# Side-chain swaps at a minibinder interface

The target is the large polyvalent-protein-associated domain-containing protein.

Target sequence: MATLRETASSYANEIREGIAWVVVWKTGRGWNASAFWLSCDTDVFEDDDLPEVRKILEQDPNAVMINGYYCGHLGEDMNVNELAAGIRWHYENGYNRLSNSTALPEEDNTQAIKVIYTFGSDERFPFRGGWVEIVAPSMRDAHAIFRKHYPDRTPGILNCSDYYTEQQFNESDMPITGNRGAFCHCKLSA

Starting binder sequence: MRLTAAQNKQIHKKLKRLAKVDDAAFDAIGRPLMREYIKLRRREKAISEADDDSPEAIAITKRLREISDEVTAELEAYDRKTGQ

In silico complex, binder last:
């Protein structure tokens, strides 16, 4: 039975350096992990990664994606015990779930808008850099979905750095340069 | 002049292929190249395209081309060794 510490030890370099999304999941045989190397230009997973991603989700819908460059409560200076604790924190709280990061087809809804939630370098955010995309009927509905997945740390204040309409986001340089690079952590919808 | 997105995607695909076909070559050669590729791409994205002729931007592009050549050579060596 593999422990989380053993799993973290096997991928410590990949996690700390942030060169891969290390997917971590739990089965009856204990903790498991697999590395998915970063593209830097596109979606988290390439088309040829998707069959393995789907098999992992069949085993554990609560699987999480771990990267010390992007994930909160993880960092390049952490020892194995701290990495294991950070991974456990994500898993137990449902942060950065693999299911939320698979490419969701954008459903045709003429009343829907897309809202982009960006993250700064504050390590208390769920992510450092990058963004989350939410498709919803309104800004108010998008915020409600965001808060459901990423609860306010301070009541009434979104747990992110800023938010944008799709047009505002595309007119900025955030899709290209963003905080810690341009990266979409997940896509959610109502 | 920076590499295009398609050129960079090919470098990445080659590095991923090496990881899948030859664990030893990936651990010894490919993994360091992948690490460097990702760090260079992160740095490149922080540099404005208006500054493509800066010494840093030119050095990044040159190194990315070198990484492409190195991983290509490793994959060609693997293909010859396995009868591809």
């Amino acid at each position: 039975m593999a422990t989380l510490r053993e799993t973290a030890s096997s991928y410590a370099n990949e996690i700390r350096e942030g060169i891969a999304w290390v997917v971590v999941w739990k089965t009856g045989r204990g903790w498991n992990a697999s590395a998915f190397w970063l593209s830097c230009d596109t979606d988290v997973f390439e088309d040829d990664d998707l069959p393995e991603v789907r098999k992992i989700l069949e085993q554990d819908p609560n699987a999480v994606m771990i990267n010390g460059y992007y994930c909160g409560h993880l960092g390049e200076d952490m020892n194995v015990n701290e990495l294991a604790a950070g991974i456990r924190w994500h898993y137990e709280n449902g942060y950065n779930r693999l299911s939320n990061s698979t490419a969701l087809p954008e459903e045709d809804n003429t009343q829907a808008i897309k809202v982009i939630y960006t993250f700064g370098s504050d390590e208390r955010f769920p992510f450092r850099g990058g963004w989350v995309e939410i498709v919803a009927p309104s800004m108010r509905d998008a915020h409600a979905i965001f808060r459901k997945h990423y609860p306010d740390r301070t009541p009434g204040i979104l747990n992110c750095s800023d938010y944008y309409t799709e047009q505002q986001f595309n007119e900025s340089d955030m899709p290209i340069t963003g905080n810690r690079g341009a990266f979409c952590h997940c896509k959610l919808s109502a | 002049m920076r590499l295009t997105a398609a050129q960079n995607k090919q470098i990445h695909k080659k590095l991923k292929r090496l990881a899948k076909v030859d664990d030893a070559a990936f651990d010894a050669i490919g993994r360091p190249l992948m690490r460097e590729y990702i760090k260079l791409r992160r740095r490149e994205k922080a540099i404005s395209e208006a500054d493509d002729d800066s010494p840093e931007a030119i050095a990044i592009t040159k190194r990315l081309r070198e990484i492409s050549d190195e991983v290509t050579a490793e994959l060609e060596a693997y293909d010859r060794k396995t009868g591809q």

All structures and binding effects described here are computed, not measured.

## The target's E17 and the W37–S39 segment

In the first round, R35Y is computed to be negative for binding against the starting design. R35, on binder helix 2, lies against target E17 and I19 and forms a salt bridge with E17. The tyrosine variant cannot be placed reliably on the target, plausibly because a neutral ring cannot replace that charge pair. The starting design remains the running best.

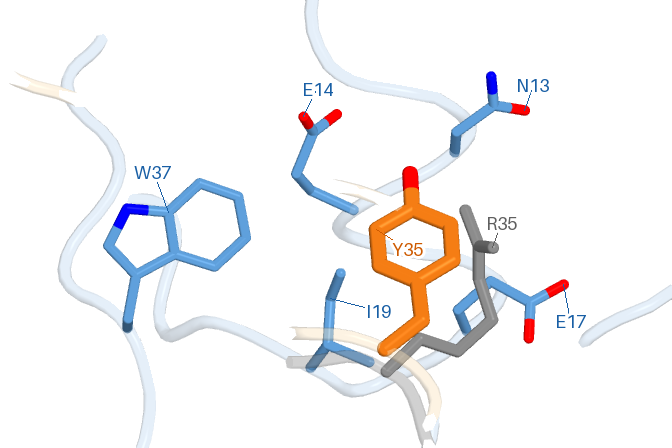
R35Y is shown with the old side chain in gray, the new one in orange, and target N13, E14, E17, I19 and W37 in blue. Only one of the repeated predictions is pictured each time, with dashes for its possible hydrogen bonds; the text counts only contacts that most of the models share.

H12F/T82R in the binder is expected to raise affinity for the target. On helix 1, H12 touches target L38 and S39 and hydrogen-bonds to the L38 backbone. F12 gives up that bond but extends its contact to target W37 and E46. The pose shifts, and binder K39 gains a salt bridge to target E17, while R42 gains a hydrogen bond to that residue's backbone. Position 82, on helix 3, has no lasting target contact before or after. Broader packing by the nonpolar ring is a reasonable explanation, although the swaps are not tested separately. Both are carried forward.

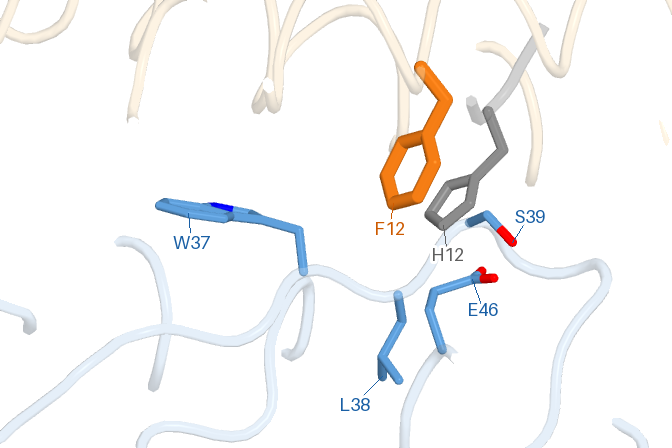
H12F is shown with target W37, L38, S39 and E46.

## Polar contacts and the binder's surface

With K16I/R42F, binding is expected to decrease sharply relative to the running best. K16, on binder helix 1, forms salt bridges with target D48 and D49, and R42, on helix 2, hydrogen-bonds to the target backbone at E17 and G18. Neither hydrophobic side chain can make such bonds, which may be why no dependable bound structure emerges. The pair is dropped.

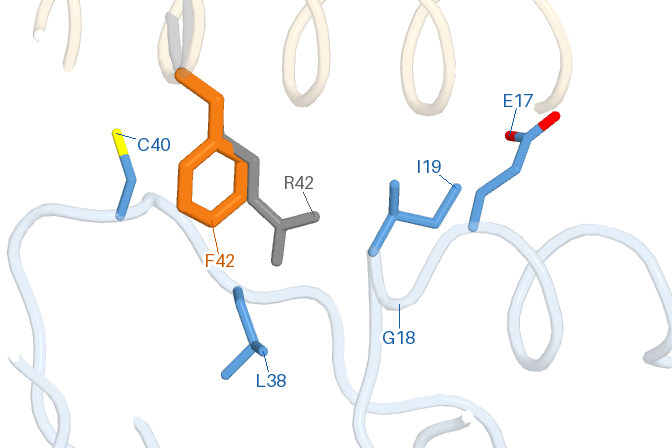
R42F is laid onto the earlier design's pose beside target E17, G18, I19, L38 and C40.

The computed effect of K14E/A25E is positive for binding. Neither binder position, on helices 1 and 2 respectively, holds a target contact before or after. Elsewhere, binder A19 and K20 come to rest on target W37, K20 gains a hydrogen bond to the target A35 backbone, and binder F26 leaves W37. The added negative charge may alter how the helices sit, but any such effect is indirect. Both swaps join the running best.

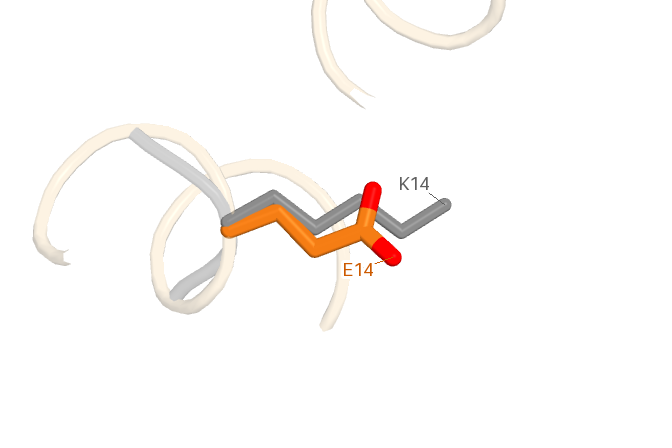
K14E is shown with the old binder laid onto the new pose and no target residue close enough to draw.

## Around target I19 and W37

I38E is expected to lower affinity greatly. I38, on binder helix 2, sits against the nonpolar side chains of target I19 and W37. The variant yields no trustworthy pose, probably because burying a carboxylate there costs its hydration and offers no charge partner in return. Isoleucine stays.

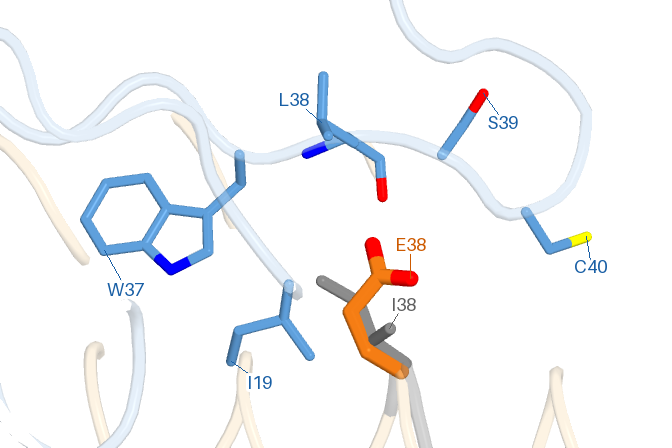
I38E is laid onto the earlier design's pose among target I19, W37, L38, S39 and C40.

Once F12W/K39R is introduced, predicted binding falls far below that of the running best. Binder F12 contacts target W37, L38, S39 and E46, and binder K39 pairs with target E17; the variant's own placement is uncertain. Arginine preserves the charge, so the bulk of tryptophan is a natural suspect, but either swap could be responsible. Neither is kept.

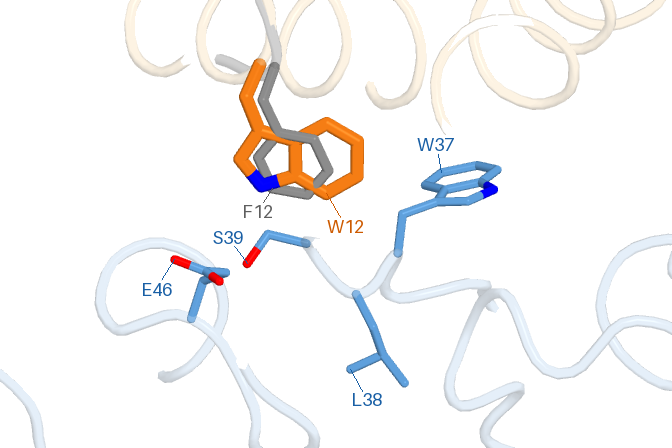
F12W is laid onto the earlier design's pose beside target W37, L38, S39 and E46.

## Binder helix 2 and the target's acidic side chains

D27Q is computed to be positive for binding against the running best. This position on binder helix 2 makes no consistent target contact as either residue, so the contacts do not explain the gain. Removing a negative charge might ease long-range repulsion from the acidic binding site, though the earlier gain with K14E/A25E argues against a simple net-charge rule. D27Q is carried forward.

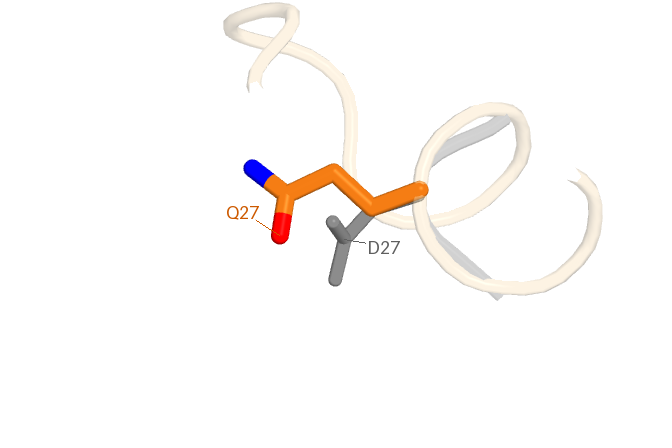
D27Q is shown with no target residue near enough to draw.

K16H/K20H is expected to weaken affinity severely. Binder K16 pairs with target D48 and D49. One helical turn away, K20 hydrogen-bonds to target S34 and the A35 backbone, lies along W37 and forms a salt bridge with E52. Histidine is shorter and mostly uncharged at neutral pH, so it probably cannot sustain these networks. No reliable complex is predicted, and both lysines stay.

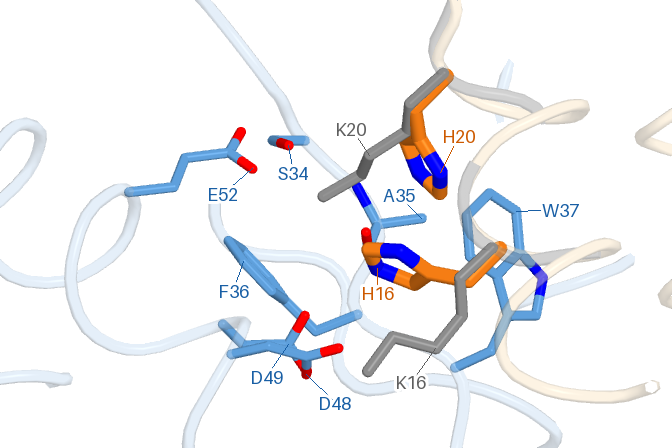
K16H/K20H is laid onto the earlier design's pose with target S34 through W37, D48, D49 and E52.

With F12L/K16N, binding is expected to drop steeply. Binder L12 touches target S39 and E46 but lacks the ring's contacts with W37 and L38. N16 trades the salt bridges to target D48 and D49 for a hydrogen bond to the W37 backbone. Binder K20, R31 and R35 also lose contact with target S34, W37 and N13, respectively, suggesting that the loosening spreads across both helices. The running best is unchanged.

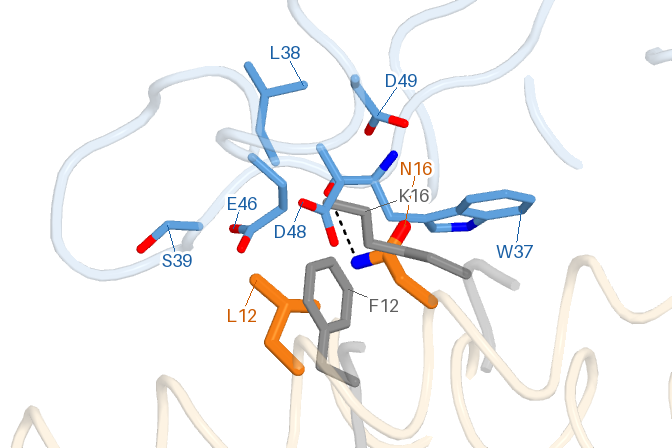
F12L/K16N is shown with target W37, L38, S39, E46, D48 and D49.

## The target's S34–W37 strand and S10–E17 helix

The computed outcome of K20Y/R35K is strongly negative for binding, and the variant has no well-defined pose. Tyrosine lacks the charge that binder K20 presents to target E52. Lysine keeps the charge of binder R35 but may cover target N13, E17 and I19 less well than arginine's broad guanidinium group. The two effects cannot be separated, and the pair is set aside.

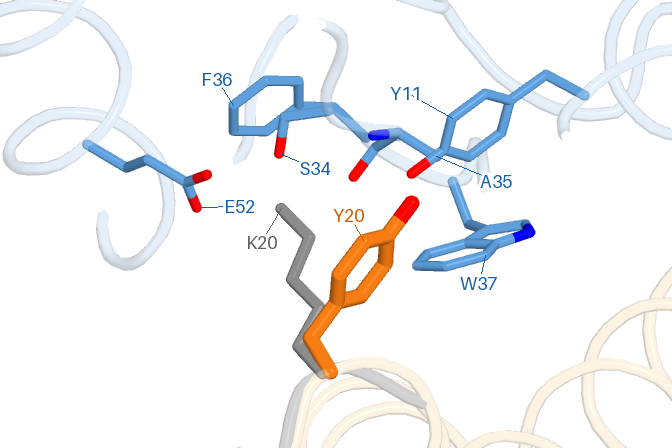
K20Y is laid onto the earlier design's pose near target Y11, S34 through W37, and E52.

K16P/R31Y is expected to reduce affinity greatly. R31, on binder helix 2, hydrogen-bonds to the target S10 backbone, leans on Y11 and W37, and pairs with E14. Tyrosine might pack there but cannot supply the charge. Proline removes the salt bridges of binder K16 and tends to distort a helix. The variant cannot be positioned with confidence and is dropped.

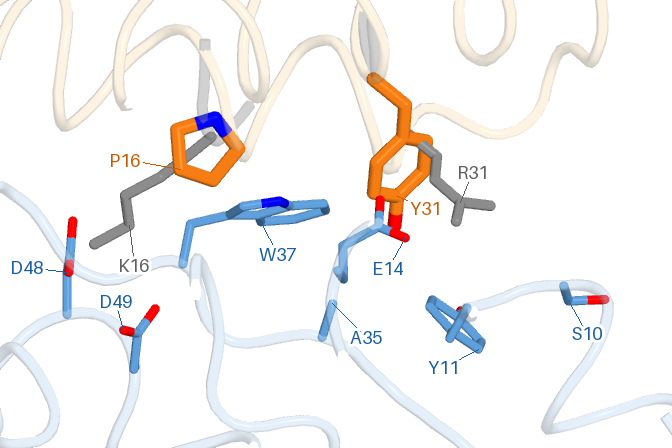
K16P/R31Y is laid onto the earlier design's pose with target S10, Y11, E14, W37, D48 and D49.

Once K20E/R31D is introduced, binding is expected to decrease markedly. Both swaps reverse a binder charge, at positions that face target E52 and E14 respectively. Repulsion in place of salt bridges is a likely reason that no credible pose is found. Neither swap is retained.

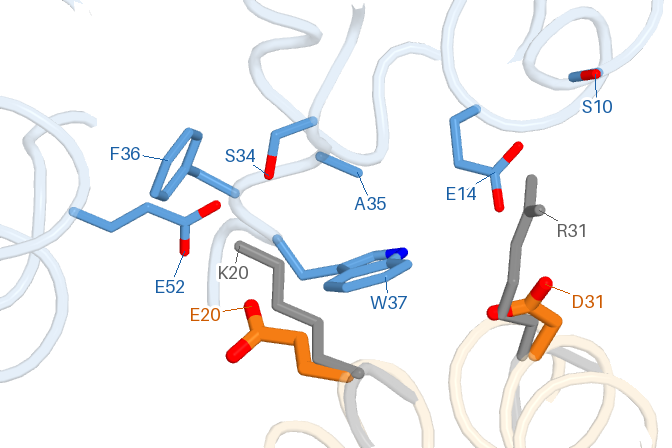
K20E/R31D is laid onto the earlier design's pose with target S10, E14, S34 through W37, and E52.

K20Y/R42E is computed to be heavily negative for binding, again without a settled pose. Binder R42 rests on target I19 and donates hydrogen bonds to the backbone at E17 and G18, which a carboxylate cannot do. Losing the charge of binder K20 probably adds to the cost. The running best stands.

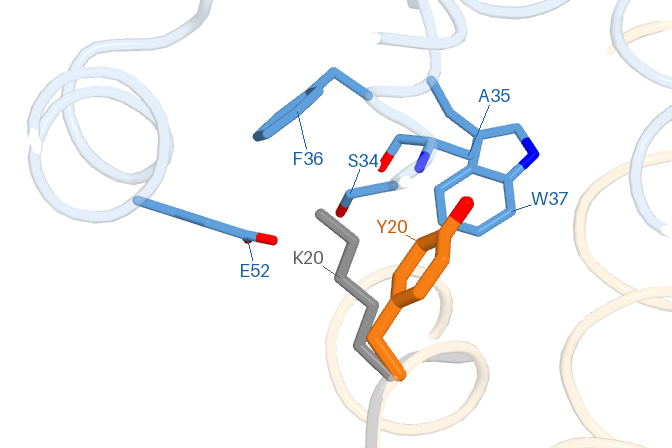
K20Y is laid onto the earlier design's pose beside target S34 through W37 and E52.

## Binder helix 1 along target W37

F12H/K20L is expected to lower affinity substantially. The restored H12 hydrogen-bonds to target E46 and the L38 backbone and touches S39 and C40, but not W37. L20 keeps only the contact with target W37. As the pose shifts, binder I38 reaches target L38, and binder R41 and K45 bond to the target backbone at C40 and D41. These gains apparently fail to offset the losses, which also include binder K16's bridge to target D48 and binder R31's contacts with target S10 and Y11. The pair is discarded.

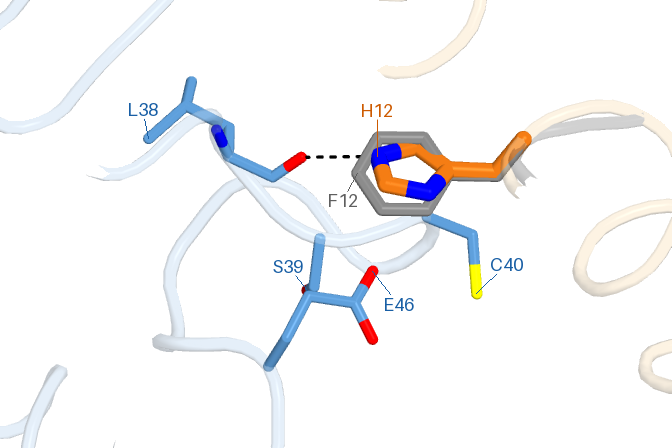
F12H is shown with the old binder laid onto the new pose, beside target L38, S39, C40 and E46.

With A19Q, predicted binding falls far below that of the running best. Binder Q19 still touches target W37, as alanine does, but its neighbor K20 loses its contacts with target S34, A35 and W37. The longer side chain seems to crowd the lysine away from the strand. Alanine stays.

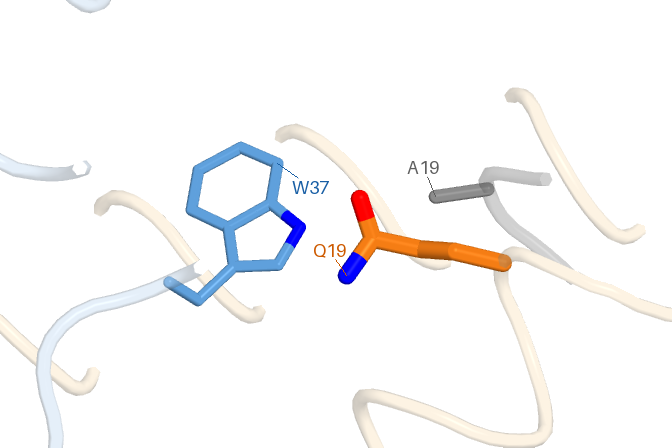
A19Q is shown with target W37.

K20I is computed to be strongly negative for binding. Isoleucine preserves the contact with target W37 but loses the hydrogen bonds to S34 and the A35 backbone, along with the salt bridge to E52. This single swap suggests that nonpolar packing cannot substitute for lysine's charged tip. It is not kept.

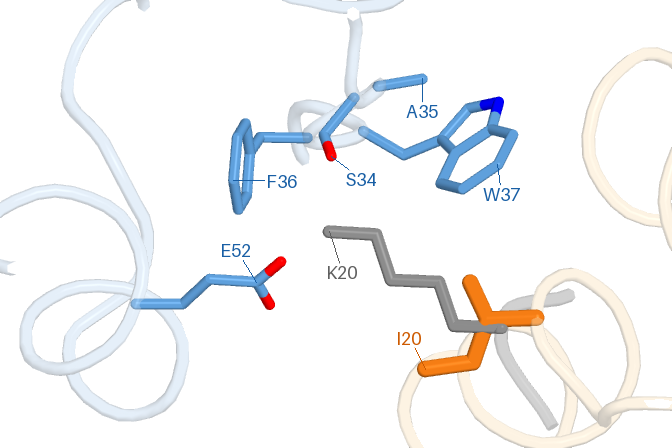
K20I is shown with target S34 through W37 and E52.

## The whole interface

The best design overall carries H12F/K14E/A25E/D27Q/T82R and is predicted to bind far better than the starting design, with a confidently modelled interface.

Final binder sequence: MRLTAAQNKQIFKELKRLAKVDDAEFQAIGRPLMREYIKLRRREKAISEADDDSPEAIAITKRLREISDEVTAELEAYDRKRGQ

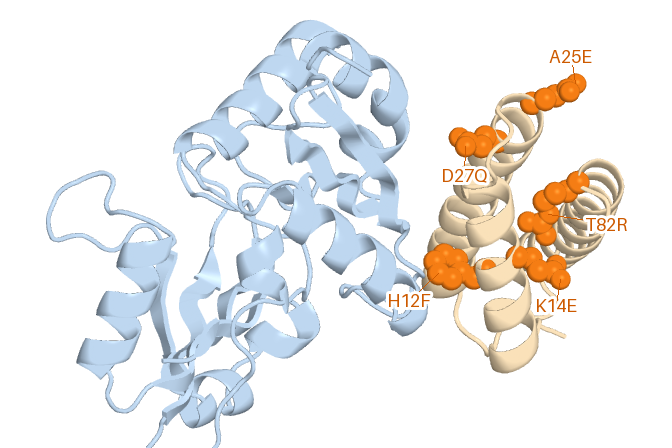
The final complex is shown with the target in pale blue, the binder in pale orange, and side chains that differ from the start as orange spheres.

The predictions favor a compact nonpolar center on target W37, supplied by binder F12, A19, M34 and I38. Single swaps support a small residue at 19 and a hydrophobic one at 38. Phenylalanine fares best at 12, although every comparison there includes a second swap.

Around that center, they favor long, positively charged binder side chains: K16 for target D48 and D49, K20 for E52 and the strand, R31 for E14, R35 and K39 for E17, and R42 for the E17–G18 backbone. K20 and R35 have the most direct support. Binder R41 and K45 engage the target's C40–D41 loop but are not varied.

The changes to avoid, by these predictions, are removing or reversing those positive charges, placing a carboxylate against target I19 and W37, and adding bulk at binder position 19. Positions away from the interface also merit attention, since F12 is the only retained swap in steady contact with the target.